# Nanobody substitutions against an SMI1/KNR4 family protein

A lysine on a loop set a positive charge beside a largely hydrophobic patch of the target, an SMI1/KNR4 family protein from Pasteurellaceae. The binder modelled against this site was a 118-residue nanobody. All structures and outcomes here came from prediction, and no affinity was measured.

Target sequence: MKQFVEEMIQLGAIIKPAKEDEIVQVENTLGFSFSSEYKDYLLHFGVISYDAVEVYGLGVPESSYLNILNFIASRKEEGISLPLNSIPLSEIGDGQYYLYNNESKKILIWSSATETILEEKQISLEAFLKALFS

Starting binder: QVQLVESGGGLVQAGGSLRLSCVVSGSIPDIDIMGWYRQAPGKQRELVAAILGDGSTIYVDSVKGRFTISKDNAKKTVYLQMNSLKPEDTADYFCNLASMAYGPISVWGQGTQVTVSS

Co-folded model of the target and the binder:
Amino acid sequence: MKQFVEEMIQLGAIIKPAKEDEIVQVENTLGFSFSSEYKDYLLHFGVISYDAVEVYGLGVPESSYLNILNFIASRKEEGISLPLNSIPLSEIGDGQYYLYNNESKKILIWSSATETILEEKQISLEAFLKALFS
Amino acid sequence: QVQLVESGGGLVQAGGSLRLSCVVSGSIPDIDIMGWYRQAPGKQRELVAAILGDGSTIYVDSVKGRFTISKDNAKKTVYLQMNSLKPEDTADYFCNLASMAYGPISVWGQGTQVTVSS
Repeated sequence: MKQFVEEMIQLGAIIKPAKEDEIVQVENTLGFSFSSEYKDYLLHFGVISYDAVEVYGLGVPESSYLNILNFIASRKEEGISLPLNSIPLSEIGDGQYYLYNNESKKILIWSSATETILEEKQISLEAFLKALFS
Repeated sequence: QVQLVESGGGLVQAGGSLRLSCVVSGSIPDIDIMGWYRQAPGKQRELVAAILGDGSTIYVDSVKGRFTISKDNAKKTVYLQMNSLKPEDTADYFCNLASMAYGPISVWGQGTQVTVSS
């Protein structure tokens, strides 16, 4: 993921890498450990903004709309729960989101309106992110 | 509001040196990326050098070993030391700061012209 970070910064992407202690604190709050793949994303990017695309994560304050804890709490206030072991990645539009499933390590397309998984993709997180910004 | 003012550009002979300065004024949020970009006439703007929040640096290959990015937090200034200048370094040089703390914010200076004569 290191080379990918440099490529994105060269294109003009904005990132805010999360720190190890912040990640551990969030793992404790959520009650599970992140996969090595997702932790690598948090350490190298934290969050991403490039062009019209934003990727959620950590490194930003909990009040930020890019913070995954904020996303989860905001959906809970609306009476909406994410699928088990799922972490928000990016908004597609029309109430649809890309999610990362921390157990299966798949990318999901999920509808908040129907609370259903529309599609599952067997793709690495890095490969997915590269495709998202291509 | 944050404003960036570049200075230090000018005309220099090939092999010469210049030091660009970027003075940051106004309220500064947590700054995540500080960078210098350049744009030659008819070309796209390109990254020259950046400093990340952890202090690590990135350089485009064409300037490695010749250019050095640095900062002075007390003076709120970002520098680009340019040594061994070549005619292909001729461009308008722009300072950029970026922050994610309150959503993505990117601020650009107006630029300073560097012209390297052969």

Numbering runs sequentially along each chain and follows no antibody scheme. Each variant was built on the running best, initially the starting binder, and compared with it.

## Variant 1: I58->L

The binder's I58, in CDR2, rested against E6 and I9 on a target helix. The I58->L variant was predicted to keep its affinity. Leucine touched the same pair, probably because the two isomers offer similar hydrophobic bulk. The substitution was not carried forward.

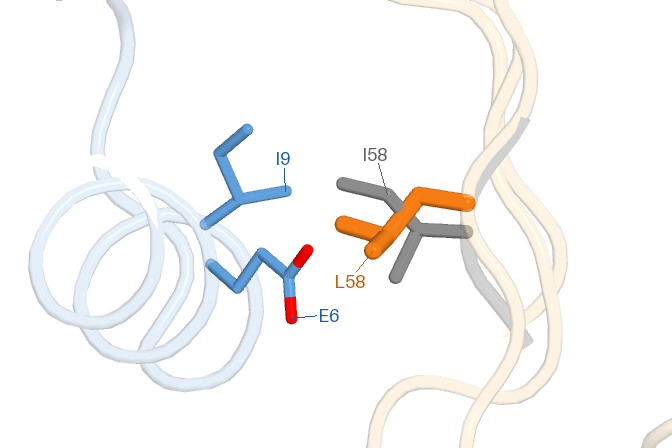
I58->L, with the old side chain in gray, the new one in orange and target residues E6 and I9 in blue. Each close-up shows one of several predicted models, with close polar atoms joined by dashes; the text counts only contacts that most of the models share.

## Variant 2: M100->W

M100, in the binder's CDR3, nestled among target residues I14, K16, V47, I48, S49 and L66. In the predictions, the binder with M100->W fell far short of the running best. It could not be placed reliably and was dropped. A rigid indole may be too large for a space that accommodated flexible methionine.

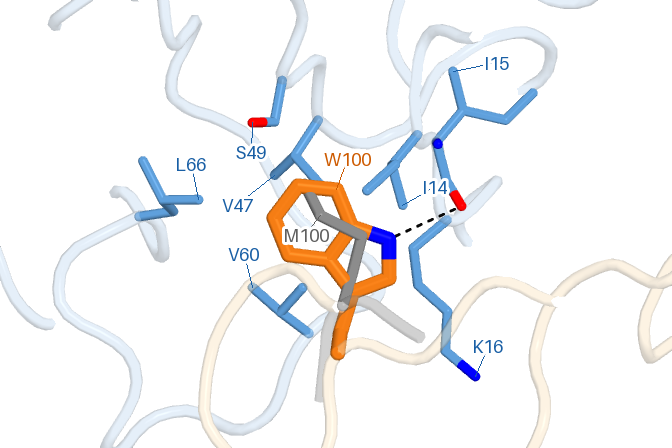
M100->W among target residues including I14, K16, V47 and L66.

## Variant 3: L52->V + M100->T

The binder's L52, in CDR2, leaned on target I9, while M100 lay between the target's loops and a strand. For the L52->V + M100->T variant, computed binding strength shrank sharply. No dependable arrangement emerged, and neither substitution was kept. Both shorter, branched side chains may have left gaps, but their effects could not be separated.

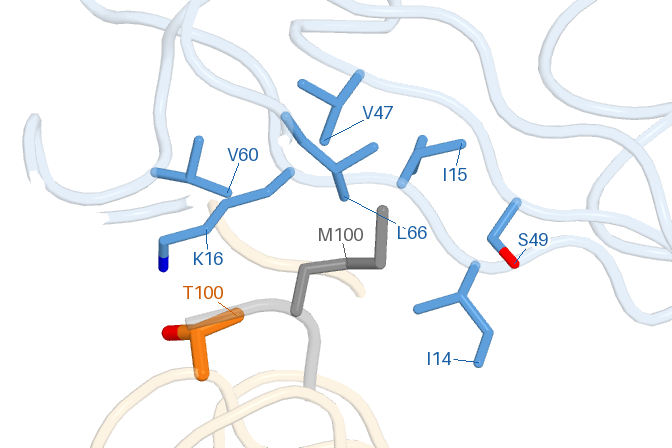
M100->T, laid onto the earlier design's pose, near target I14, K16, V47 and L66.

## Variant 4: P104->W

P104, in the binder's CDR3, met S49 on a target strand. The computed verdict on P104->W was a severely impaired binder. Its position on the target was uncertain, and proline stayed. Proline restricts the backbone, so replacing it may have loosened the loop, while tryptophan may also have crowded the strand.

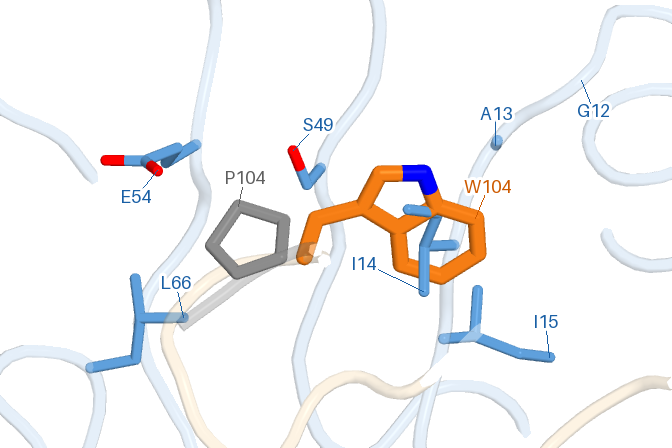
P104->W, superimposed on the earlier design's pose, near target I14, S49, E54 and L66.

## Variant 5: L52->E + S99->Y

Binder L52 contacted target I9, and S99 in CDR3 only grazed target I14. The L52->E + S99->Y variant was predicted to associate far less readily than the running best. It gave no trustworthy complex and was discarded. A charge beside hydrophobic I9, a bulky ring within CDR3, or both could have been responsible.

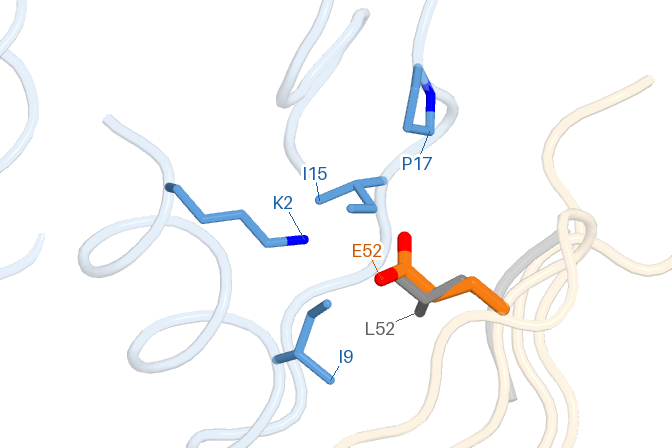
L52->E with target residues K2, I9, I15 and P17.

## Variant 6: D32->N

D32, in the binder's CDR1, lay against the target's loop lysine, K16, and formed a salt bridge with it. The D32->N variant was predicted to lose much of its affinity. Its contacts could not be assigned, and aspartate remained. Asparagine has nearly the same shape but is neutral, which suggested that the negative charge mattered.

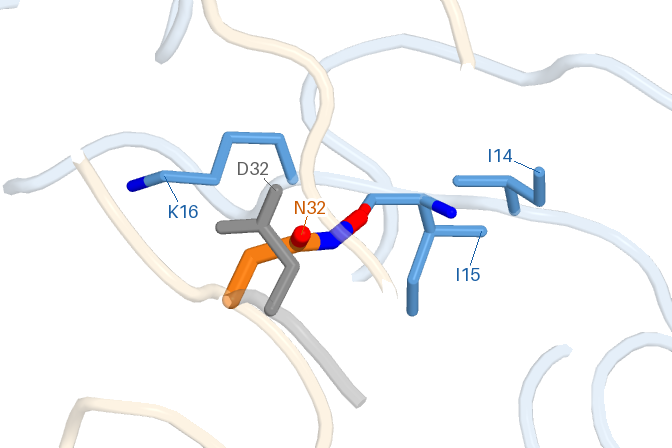
D32->N beside target I14, I15 and K16.

## Variant 7: A98->K

The binder's A98, in CDR3, touched target I14. The binder with A98->K was predicted to outbind the running best. Lysine retained that contact and also reached target G12, so its length probably let it cover more of the loop. This variant became the running best.

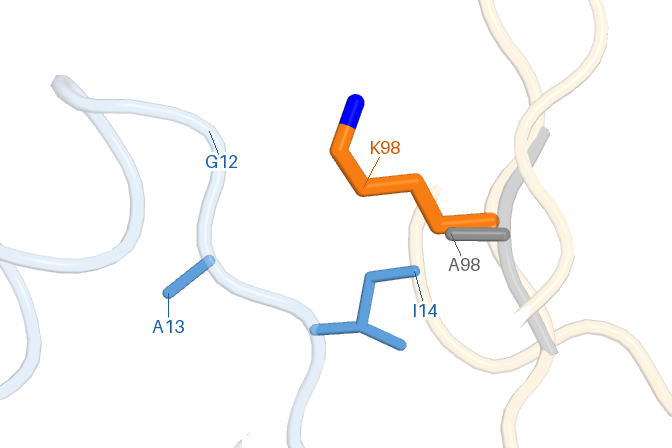
A98->K alongside target G12, A13 and I14.

## Variant 8: G53->A

G53, in the binder's CDR2, had no lasting contact with the target. With G53->A, modelled binding strength grew. Alanine had no lasting contact either, so the contacts did not explain the gain, although replacing glycine can steady a loop. The substitution joined A98->K in the running best.

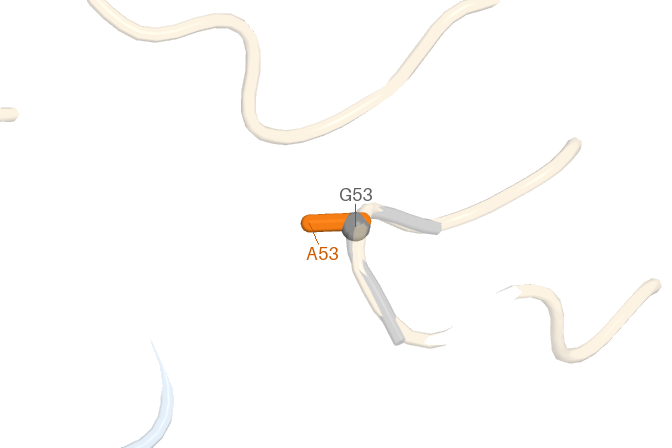
G53->A, with no target residue near enough to be drawn.

## Variant 9: M100->E + P104->Q

Binder M100 sat in its mostly hydrophobic surroundings, now including target V60, and P104 still met target S49. For M100->E + P104->Q, the prediction was a greatly weakened binder. No convincing binding mode appeared, and the pair was rejected. Burying a carboxylate is costly and removing proline frees the backbone, so either could have contributed.

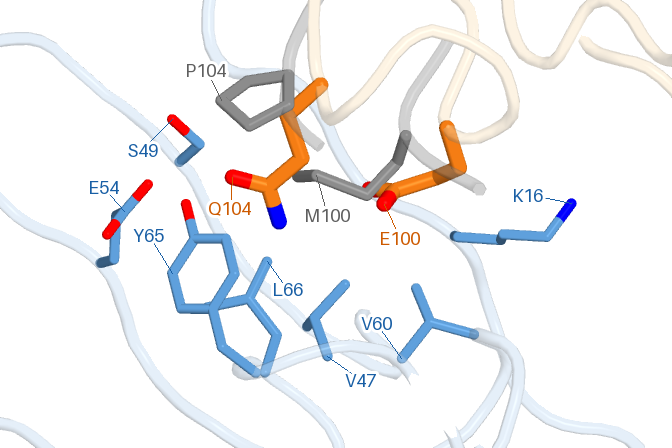
M100->E + P104->Q, laid onto the earlier design's pose, near target K16, V47, S49, V60 and L66.

## Variant 10: I58->L

With K98 and A53 now in the binder, I58 still lay against target E6 and I9. The I58->L variant was expected to associate about as readily as the running best. Leucine kept both contacts, again suggesting that the helix accepted either isomer. The running best retained isoleucine.

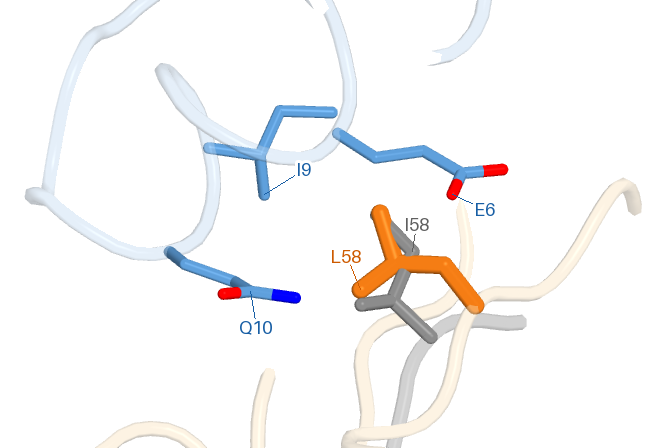
I58->L next to target E6, I9 and Q10.

## Variant 11: D32->S

Binder D32 was still paired with target K16. The D32->S variant lost predicted affinity. Serine touched K16 and hydrogen-bonded to the backbone of target I15, but the salt bridge disappeared, as did the contact between binder M100 and target I48. The new bond apparently could not make up for the missing charge, and serine was not kept.

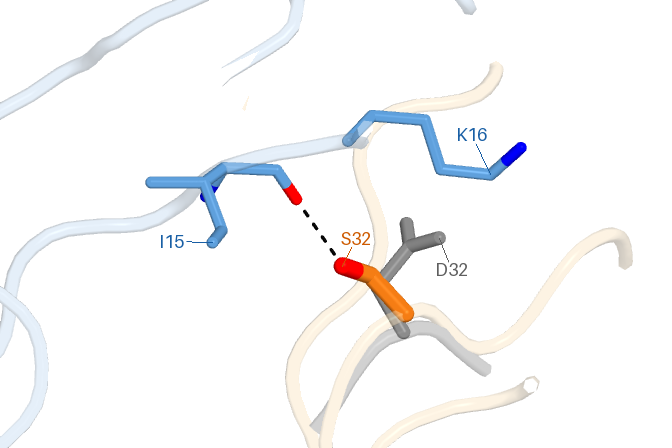
D32->S beside target I15 and K16.

## Variant 12: D32->G

This substitution removed the binder side chain that bridged to target K16. The binder with D32->G was predicted to underperform the running best by a wide margin. It found no reliable placement and was set aside. As with asparagine and serine, loss of the charge was the likely cause, perhaps compounded by a more flexible CDR1.

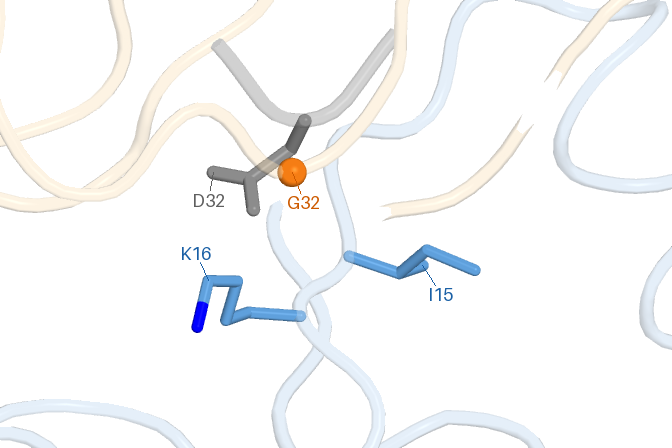
D32->G near target I15 and K16.

## Variant 13: P104->M

The binder's P104 rested on target S49. For the P104->M variant, computed binding strength fell steeply. The geometry of the complex was left in doubt, and proline was retained. Flexible methionine fared as poorly as rigid tryptophan, suggesting a need for proline's compact shape or its hold on the backbone.

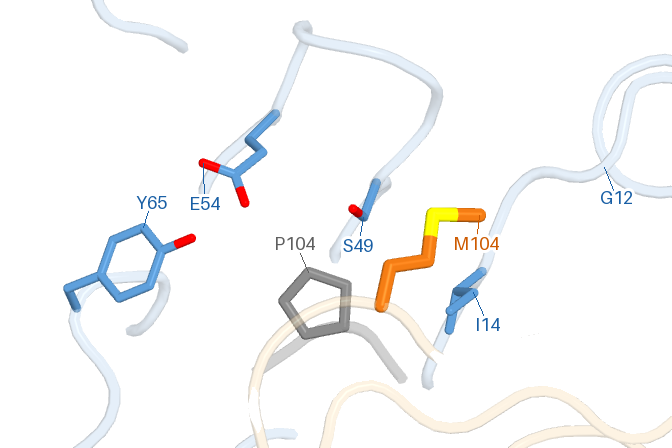
P104->M with target G12, I14, S49, E54 and Y65.

## Variant 14: I58->F

Binder I58 faced E6 and I9 on the target helix. The predicted verdict on I58->F was an impaired binder. Phenylalanine kept both contacts and added target V5, while binder L47 gained target I9. However, binder I33 lost I9, and M100 lost target I48. The larger ring may have shifted the binder at the expense of its overall fit, and it was not adopted.

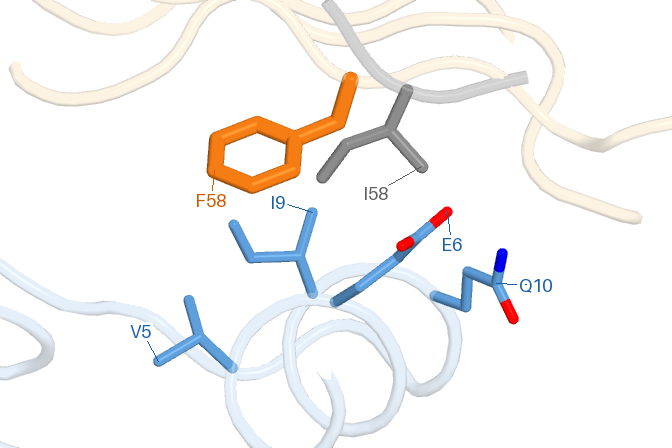
I58->F against target V5, E6, I9 and Q10.

## Variant 15: A101->T

A101, in the binder's CDR3, only brushed target K16, V60, P61 and S64. The A101->T variant was predicted to associate more readily than the running best. Threonine settled against P61, although binder I33 lost touch with target I9. The slightly larger side chain probably turned a glancing contact into a firm one, and it was carried forward.

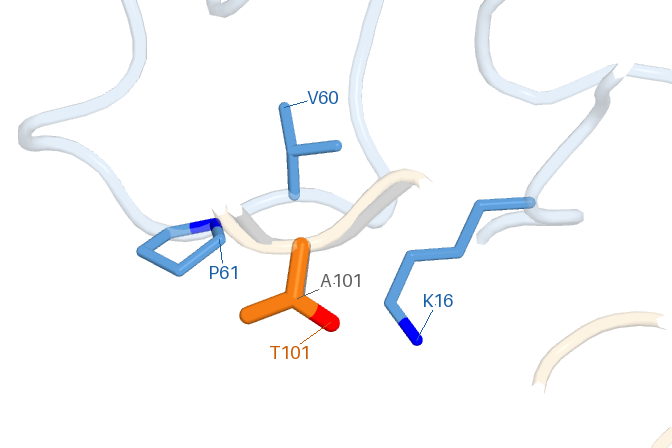
A101->T near target K16, V60 and P61.

## Variant 16: I58->L + K98->R

Binder I58 contacted target E6 and I9, while K98 lay along target G12, A13 and I14. The I58->L + K98->R variant gained predicted affinity. Leucine kept the helix contacts. Arginine touched G12 and I14 and hydrogen-bonded to the backbone of I9, G12 and A13. Binder I33 regained I9, and framework Y37 formed hydrogen bonds to the backbone of target I9 and Q10.

Arginine can donate hydrogen bonds to several carbonyls at once, and I58->L alone had been neutral. That pointed toward K98->R as the cause, though it was never tried by itself. Both substitutions were kept.

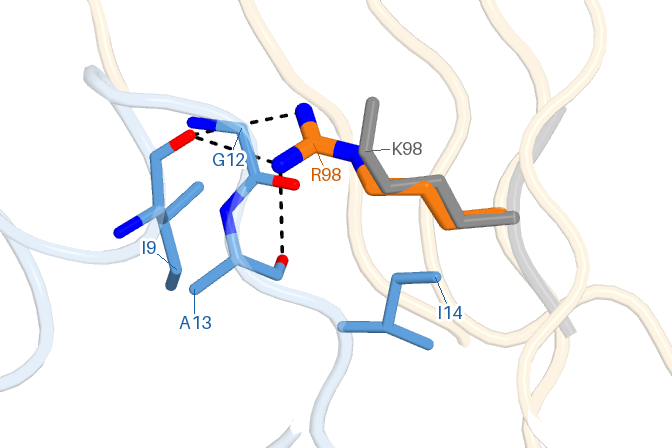
K98->R with target I9, G12, A13 and I14.

## The resulting design: G53->A + I58->L + A98->R + A101->T

Variant 16 was the overall best, with a confidently modelled interface and far better predicted binding than the start. In this complex, target K16 formed salt bridges with binder D30 and D32 and a hydrogen bond with T101.

Final binder: QVQLVESGGGLVQAGGSLRLSCVVSGSIPDIDIMGWYRQAPGKQRELVAAILADGSTLYVDSVKGRFTISKDNAKKTVYLQMNSLKPEDTADYFCNLRSMTYGPISVWGQGTQVTVSS

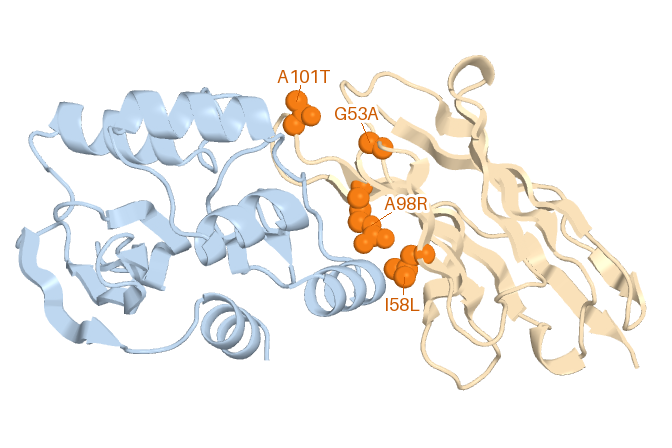
The whole final complex, with the target in pale blue, the binder in pale orange and the side chains that differ from the start as orange spheres.

## What this target wanted from a binder

The predictions favored aspartate at binder position 32, opposite target K16, and methionine at 100, in the hydrophobic patch around target I14, V47 and L66. They also favored proline at 104 and a long, basic side chain at 98, where arginine bonded to the target backbone. Threonine at 101 and alanine at 53 each helped, the latter without steady contact. Against the target helix, isoleucine and leucine served about equally at 58, alongside binder I33, Y37, L47 and L52.

The predictions disfavored neutral replacements at 32, phenylalanine at 58 and every variant that replaced M100 or P104. Substitutions at 52 and 99 appeared only in pairs that fared poorly, so their individual effects remained unknown.